The target is a MerR family transcriptional regulator from Sphingomonas, possibly just one domain of it.

Target sequence: MAGEDRVMDQELHGIHAVADTLGITPRTLRLYEDKGLIHPVRVGNNRAYSHRDIVRMRLILRGKRLGFTLREIQEFLDLYSSDAGNDEQMHALATRCRTRIDALNLQRQALEQTVAELEELEQTARARSVPDGAVGRPPRQPYPRAGGDPG

Starting binder sequence: GPEEARKRRYEALVVQAYADQETFQEQIEQAMAGEAPRDFSDAELSEAEDLNDDLIEYLPDMIVAIMKNDLDAAEALLAPIERTIAKLRRLL

Backbone model:
Amino acid sequence: MAGEDRVMDQELHGIHAVADTLGITPRTLRLYEDKGLIHPVRVGNNRAYSHRDIVRMRLILRGKRLGFTLREIQEFLDLYSSDAGNDEQMHALATRCRTRIDALNLQRQALEQTVAELEELEQTARARSVPDGAVGRPPRQPYPRAGGDPG
Amino acid sequence: GPEEARKRRYEALVVQAYADQETFQEQIEQAMAGEAPRDFSDAELSEAEDLNDDLIEYLPDMIVAIMKNDLDAAEALLAPIERTIAKLRRLL
């Protein structure tokens, strides 16, 4: 019974099934294999992916969304696979996270500043929507006038 | 002051560079999905991914330089960041 459970953990999947499951293309899977991030076995001319390969791909895709390089993600995958975390490697991970957080905070500040500048421009444009000094007219009556005249 | 104005310029540059990097990432993903306006070879996409990774590595270094108020380090990073962005624009 225990051996059969372990054999199920070694079940292999084809490239198209894995790509569909992960929401990516077979081309992405081949690229990341070429970069050494995953190591599917070959069955004839076809790649076969283990459950471990699929888990590694999920972690890779998550790391890319968080803004890490493939080189950083490979380093973190090696750490994730270890039974005992290395204190220096965990500190390095925390440092990279803080740097990414700082970058995101700068982006947020820039967006907030851009919105404020556009709001000022909008107010300026609205205040100047009717040009003063239209030529060819005698002095115009400034408006509004108290007690509005029926026209 | 003058130092604060330089720091703000580097902050704006790094924010723009992160926005550019995000755009390149989307373009690479579109090309891998067959949704790009042209066909890309596997070699071209591998090069684009490597350049995108280089850019991702440079940008945190710029953040650190800005946070340490190390304006010489920040200035030194402009050329490699600009070159990497230029290569990605030509490729993609």

All the structures and binding outcomes here come from computation, and none from measurement.

We begin with L77→Q in the binder's third helix, where the leucine makes no lasting contact with the target. This candidate ranks higher and becomes the working design. The glutamine stays clear of the target too, so the contacts don't explain the gain.

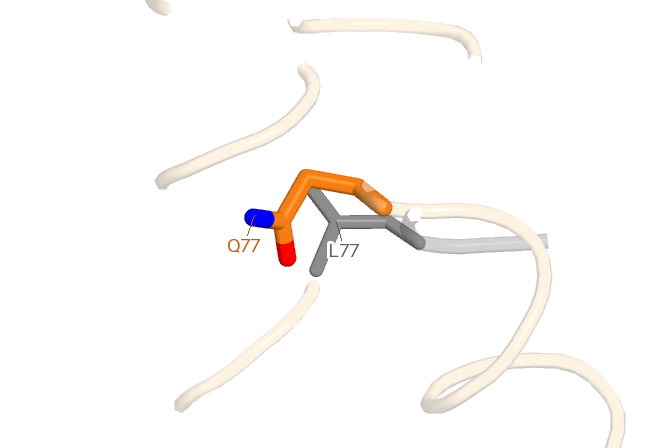
L77→Q, with no target residue near enough to draw; close-ups show old side chains in gray, new ones in orange and target residues in blue. Here and below, any dashes link polar atoms that lie close in one sampled model; only those that persist from model to model count as bonds in the text.

Next comes Q25→L + D53→V. Q25, in the first helix, grazes the target's K64. D53, in the second, lies against target T69 and L70 and hydrogen-bonds to the L70 backbone. The pair ranks far lower and is dropped. No reliable pose emerges. Valine cannot make that hydrogen bond, a plausible cause, though either edit could be responsible.

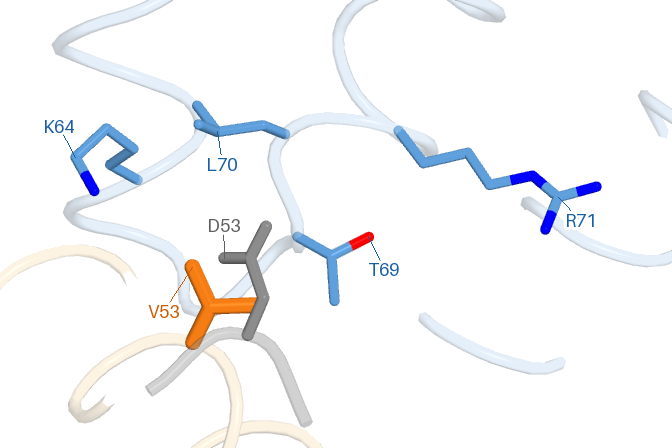
D53→V with target K64, T69, L70 and R71.

Now take M32→L + I63→L. M32, in the first helix, touches target T28 and L31, and its backbone hydrogen-bonds to T25. I63, in the second, rests on target T99 and A103. The change is predicted to improve binding, and we keep both edits. L32 holds the backbone bond and meets R27 and L31, while L63 meets D102 and A103; binder M67 loses touch with target L106. Leucine may fit one or both surfaces better, but we cannot divide the credit.

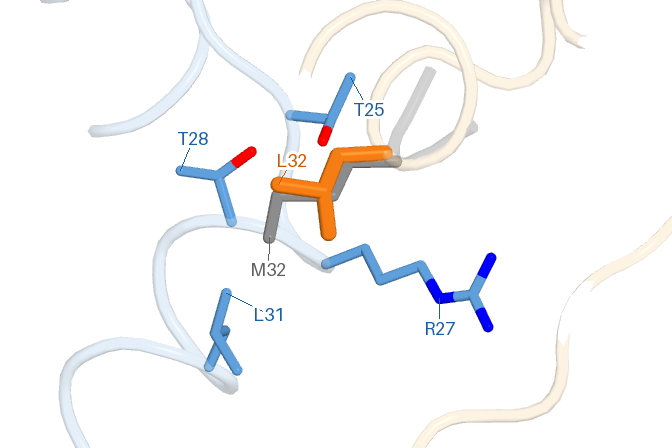
M32→L with target T25, R27, T28 and L31.

In V15→E + L45→K, the first helix's V15 starts out against target L106 and Q107, and the second helix's L45 against target R27. This candidate underperforms badly in silico, so we leave it. The binder finds no dependable placement. A charge beside L106 could be costly, as could a lysine facing the positive R27.

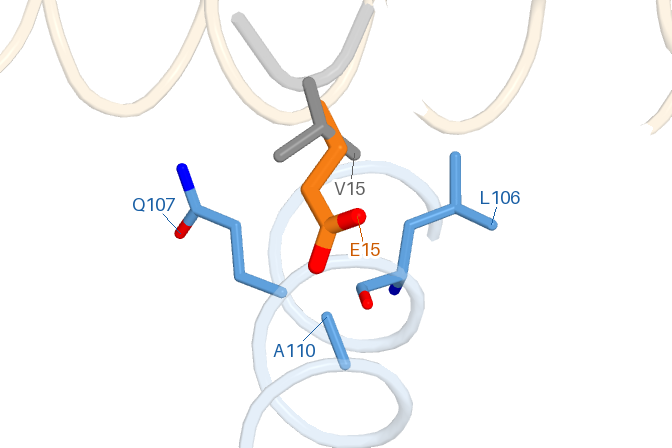
V15→E with target L106, Q107 and A110.

S41→A sits in the loop between the first two helices, where the serine brushes target R27. The ranking is about level, and the working design stands. Alanine brushes R27 as well, although binder E11 loses contact with target L106. The hydroxyl appears to contribute little.

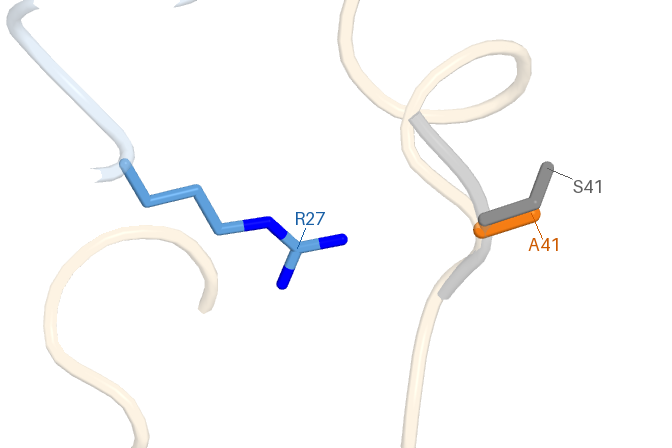
S41→A with target R27.

With V15→F we return to the valine lying against target L106 and Q107. This edit is predicted to impair binding and is set aside. The ring reaches A110 and L111 instead. Binder L63 gains target Q107, but binder E11 loses L106, Y18 loses A103, and E22 loses its salt bridge to R100. The larger side chain probably pushes its neighbours off their partners.

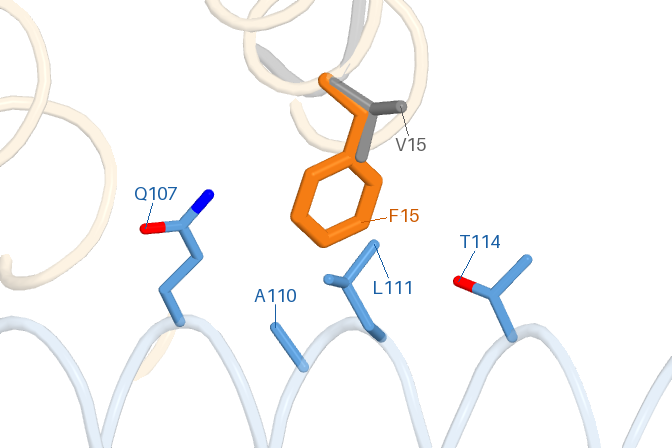
V15→F, with the old binder laid onto the new pose, and target Q107, A110, L111 and T114.

Consider Y18→V + S46→H. Y18, in the first helix, covers target A103 and Q107, while S46, in the second, hydrogen-bonds to target K35 through both backbone and side chain. The candidate ranks much lower, and neither edit stays. The binder adopts a different pose, with H46 against L31 and still bonded to K35, and V18 without a stable partner. Valine may be too short to replace the ring, or histidine's bulk may force the move.

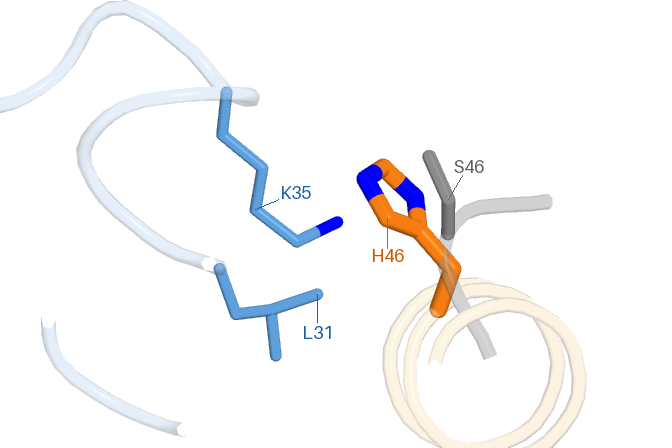
S46→H with target L31 and K35.

L32→E + A33→L alters two neighbours. L32 meets target R27 and L31 and bonds to T25 through its backbone, while A33 only skims T25. The working design outperforms this candidate in silico by a wide margin and remains in place. Yet new contacts appear: E32 hydrogen-bonds to target T25, T28 and Y32 and pairs with K64, and L33 reaches G23 and I24. Meanwhile binder S46 loses its backbone bond to K35, and E11 loses L106. Perhaps the new bonds cannot repay the cost of stripping water from a glutamate, though L33 may share the blame.

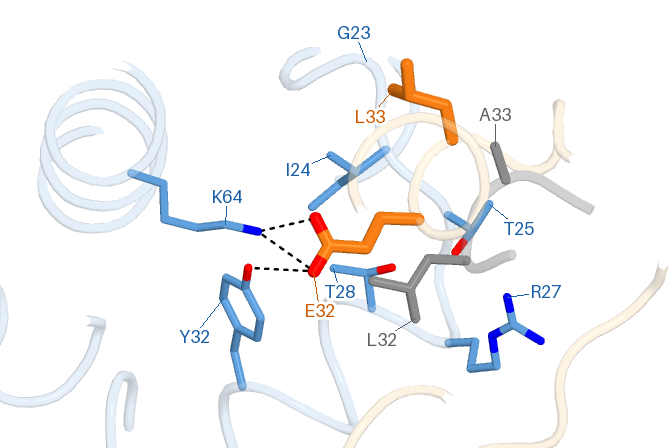
L32→E + A33→L with target G23, I24, T25, R27, T28, Y32 and K64.

Then we have A19→S + A36→G. A19, in the first helix, lightly touches target Q107, and A36, in the following loop, has no regular partner. The pair ranks higher and joins the working design. S19 touches Q107 just as lightly and G36 remains free, so the interface offers no clear reason.

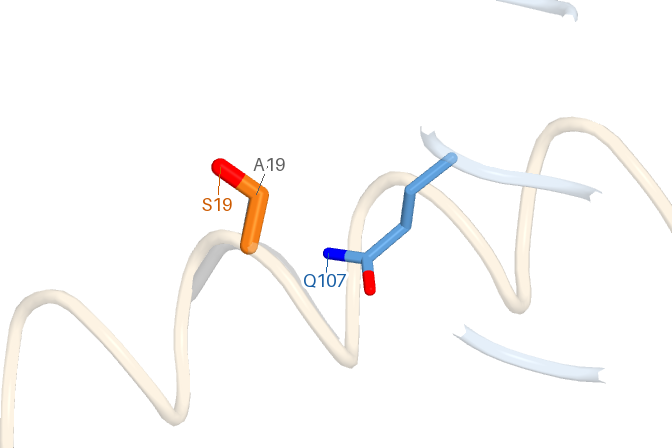
A19→S with target Q107.

Q25→R replaces a glutamine that now hydrogen-bonds to the backbone of target K64. Predicted binding is essentially unchanged, and we stay with glutamine. The arginine gives up that bond and leans on target R65, while binder I56 picks up target G67. These gains and losses may roughly cancel.

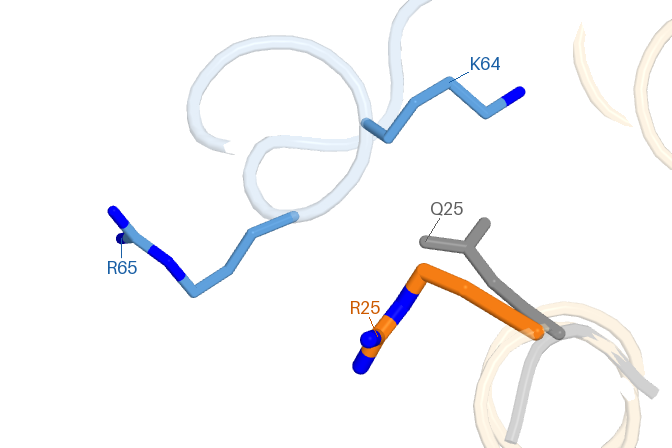
Q25→R with target K64 and R65.

V64→F concerns the binder's own position 64, in the second helix, where valine just reaches target T99. It underperforms in silico and is discarded. The phenylalanine settles against T99, but binder L63 loses its contact there. The ring seems to displace a neighbour that was already doing the job.

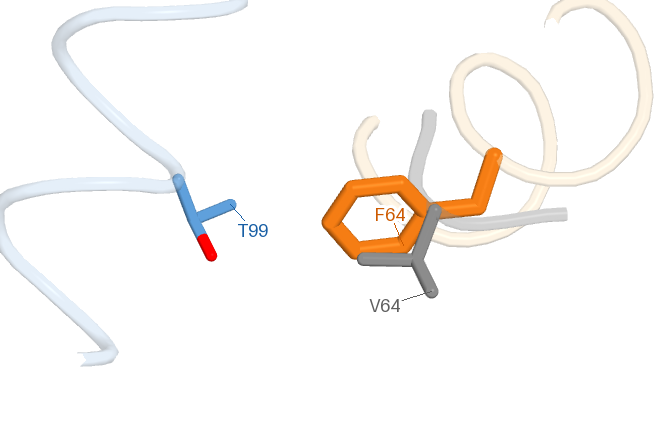
V64→F with target T99.

Back in the first helix, V14→P changes a residue in only marginal contact with target L106. This candidate ranks far lower, and the valine stays. P14 has no consistent target contact, binder V15 gains A110, and L63 trades T99 for L106. Proline lacks the backbone amide hydrogen that a helix needs, so distortion of this helix is the likely cause.

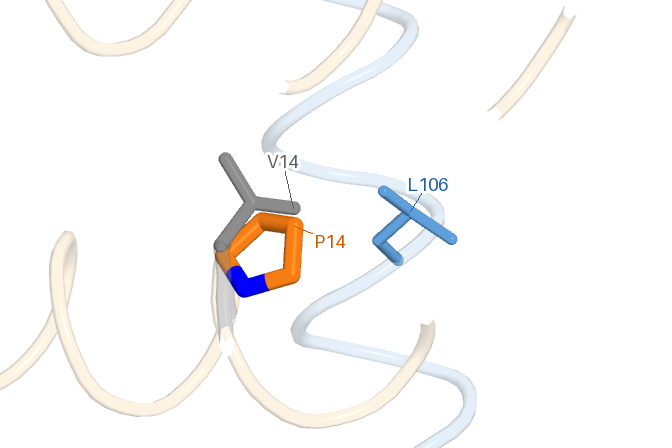
V14→P with target L106.

Our next candidate is S19→D + D53→N. S19 grazes target Q107. D53 touches target T69 and L70, bonds to the L70 backbone and, in the current model, forms a salt bridge with K64. The edits are predicted to impair binding severely and are not kept. N53 preserves everything but the salt bridge, and D19 has no steady partner. The pose shifts: binder V15 loses L106 and Q107, Y18 loses A103, and E11 moves against target T114 and the like-charged E117. Removing the charge at 53 or adding one at 19 could each be behind this.

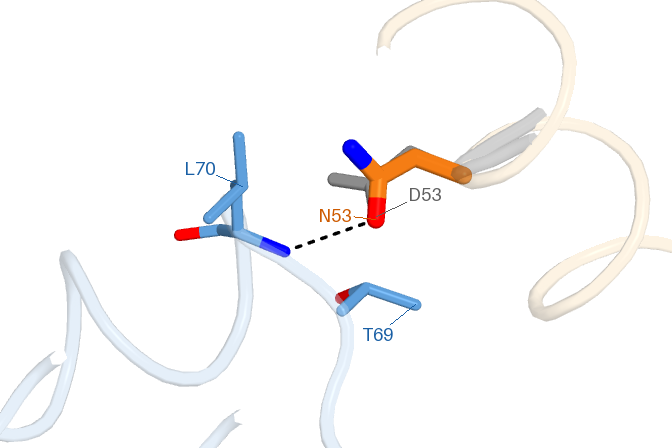
D53→N, with the old binder laid onto the new pose, and target T69 and L70.

D42→Y + L45→E changes two second-helix residues facing target R27, the aspartate through a salt bridge and the leucine through packing. The candidate ranks about the same, so the working design carries on. Y42 spreads over target R27, L31 and D34, hydrogen-bonding to D34 and the backbones of R30 and L31, and binder E49 also reaches L31. E45 takes over the salt bridge, which suggests that R27 can accept its acidic partner from either position.

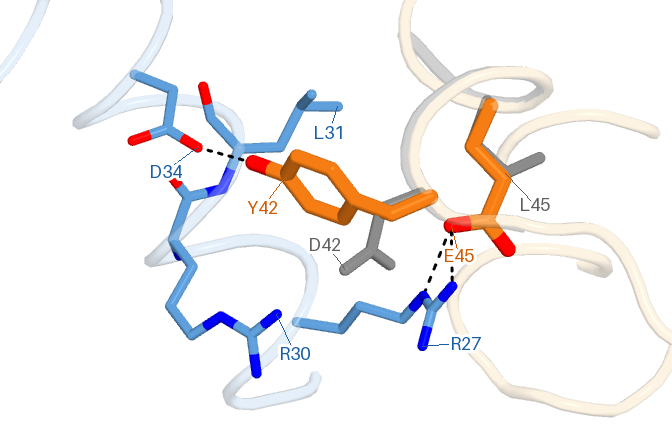
D42→Y + L45→E with target R27, R30, L31 and D34.

P60→S removes a proline within the second helix that rests against target T99. This outperforms the working design in silico and is carried forward. The serine makes only faint contact with R96 and T99. The benefit may therefore come from restoring a backbone hydrogen bond in the binder's helix.

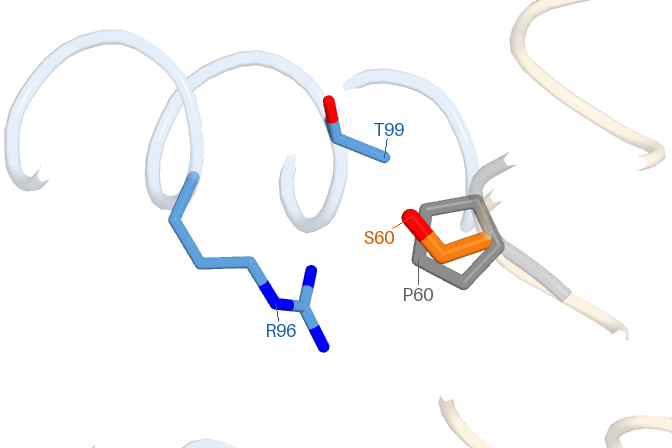
P60→S with target R96 and T99.

One turn along, L63→D replaces the leucine nestled against target T99, D102 and A103. It ranks lower, and we retain leucine. The aspartate scarcely reaches T99, A103 and L106. It probably sacrifices nonpolar packing while bringing a negative charge near D102.

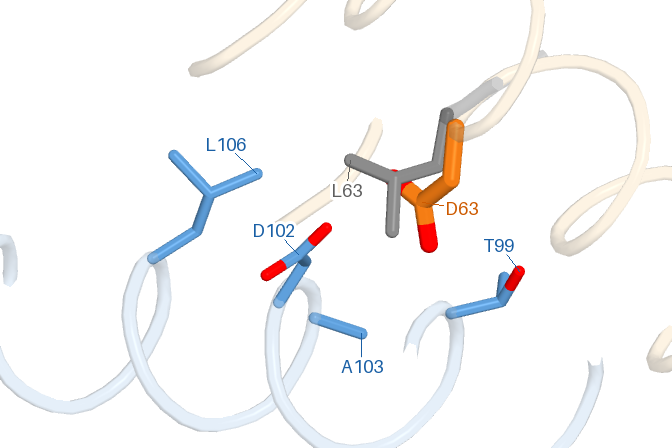
L63→D with target T99, D102, A103 and L106.

Now for D53→K + E57→D, both in the second helix. D53 lies along target T69, L70 and R71 and bonds to the L70 backbone, while E57 forms a salt bridge with R71. Predicted binding is greatly impaired, and the pair is rejected. The model cannot place the binder with any certainty. Lysine would put a positive charge near K64 and R71, and the shorter acid at 57 might fall short of R71; either could matter.

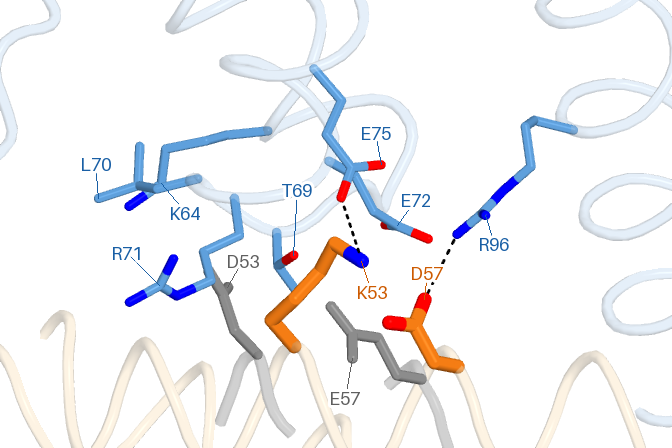
D53→K + E57→D with target K64, T69, L70, R71, E72, E75 and R96.

The best design overall carries A19→S + M32→L + A36→G + P60→S + I63→L + L77→Q. It ranks far higher than the start, and its interface is predicted with confidence.

Final binder sequence: GPEEARKRRYEALVVQAYSDQETFQEQIEQALAGEGPRDFSDAELSEAEDLNDDLIEYLSDMLVAIMKNDLDAAEAQLAPIERTIAKLRRLL

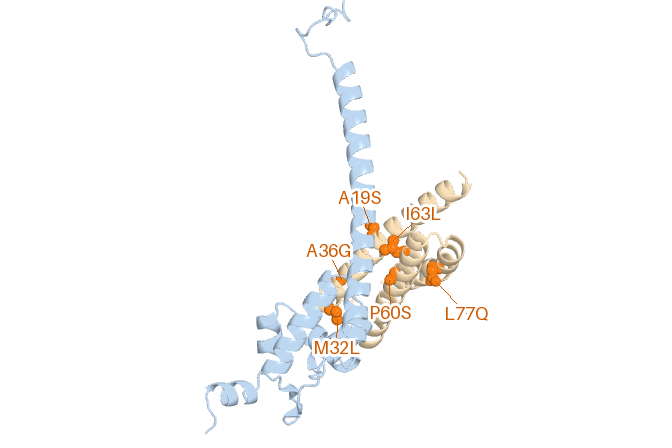
The whole final complex, with the target pale blue, the binder pale orange and side chains that differ from the start as orange spheres.

So what does this target want? Along its positive patch, the predictions favor acids: binder D42 for target R27, E49 for K64, D50 for K35, and D54 and E57 for R71, with S46 hydrogen-bonding to K35. They favor keeping D53 at the backbone of target L70. Every candidate that replaced it ranked far lower, although each also carried a second edit.

Along the target helix from T99 to Q107, they favor nonpolar contact of the right size: a small V15 against L106, the Y18 ring over A103, and L63 across T99, D102 and A103, with binder E22 pairing with R100 nearby. Binder L32 supplies another nonpolar contact, at target R27 and L31.

They disfavor phenylalanine at binder positions 15 and 64, aspartate at 63, and proline at the helical positions 14 and 60. On the weaker evidence of paired edits, they also disfavor acids at 15, 19 and 32 and lysine at 45. Extra contacts alone do not reliably raise the ranking, and the predictions favor preserving the existing ones on undistorted helices.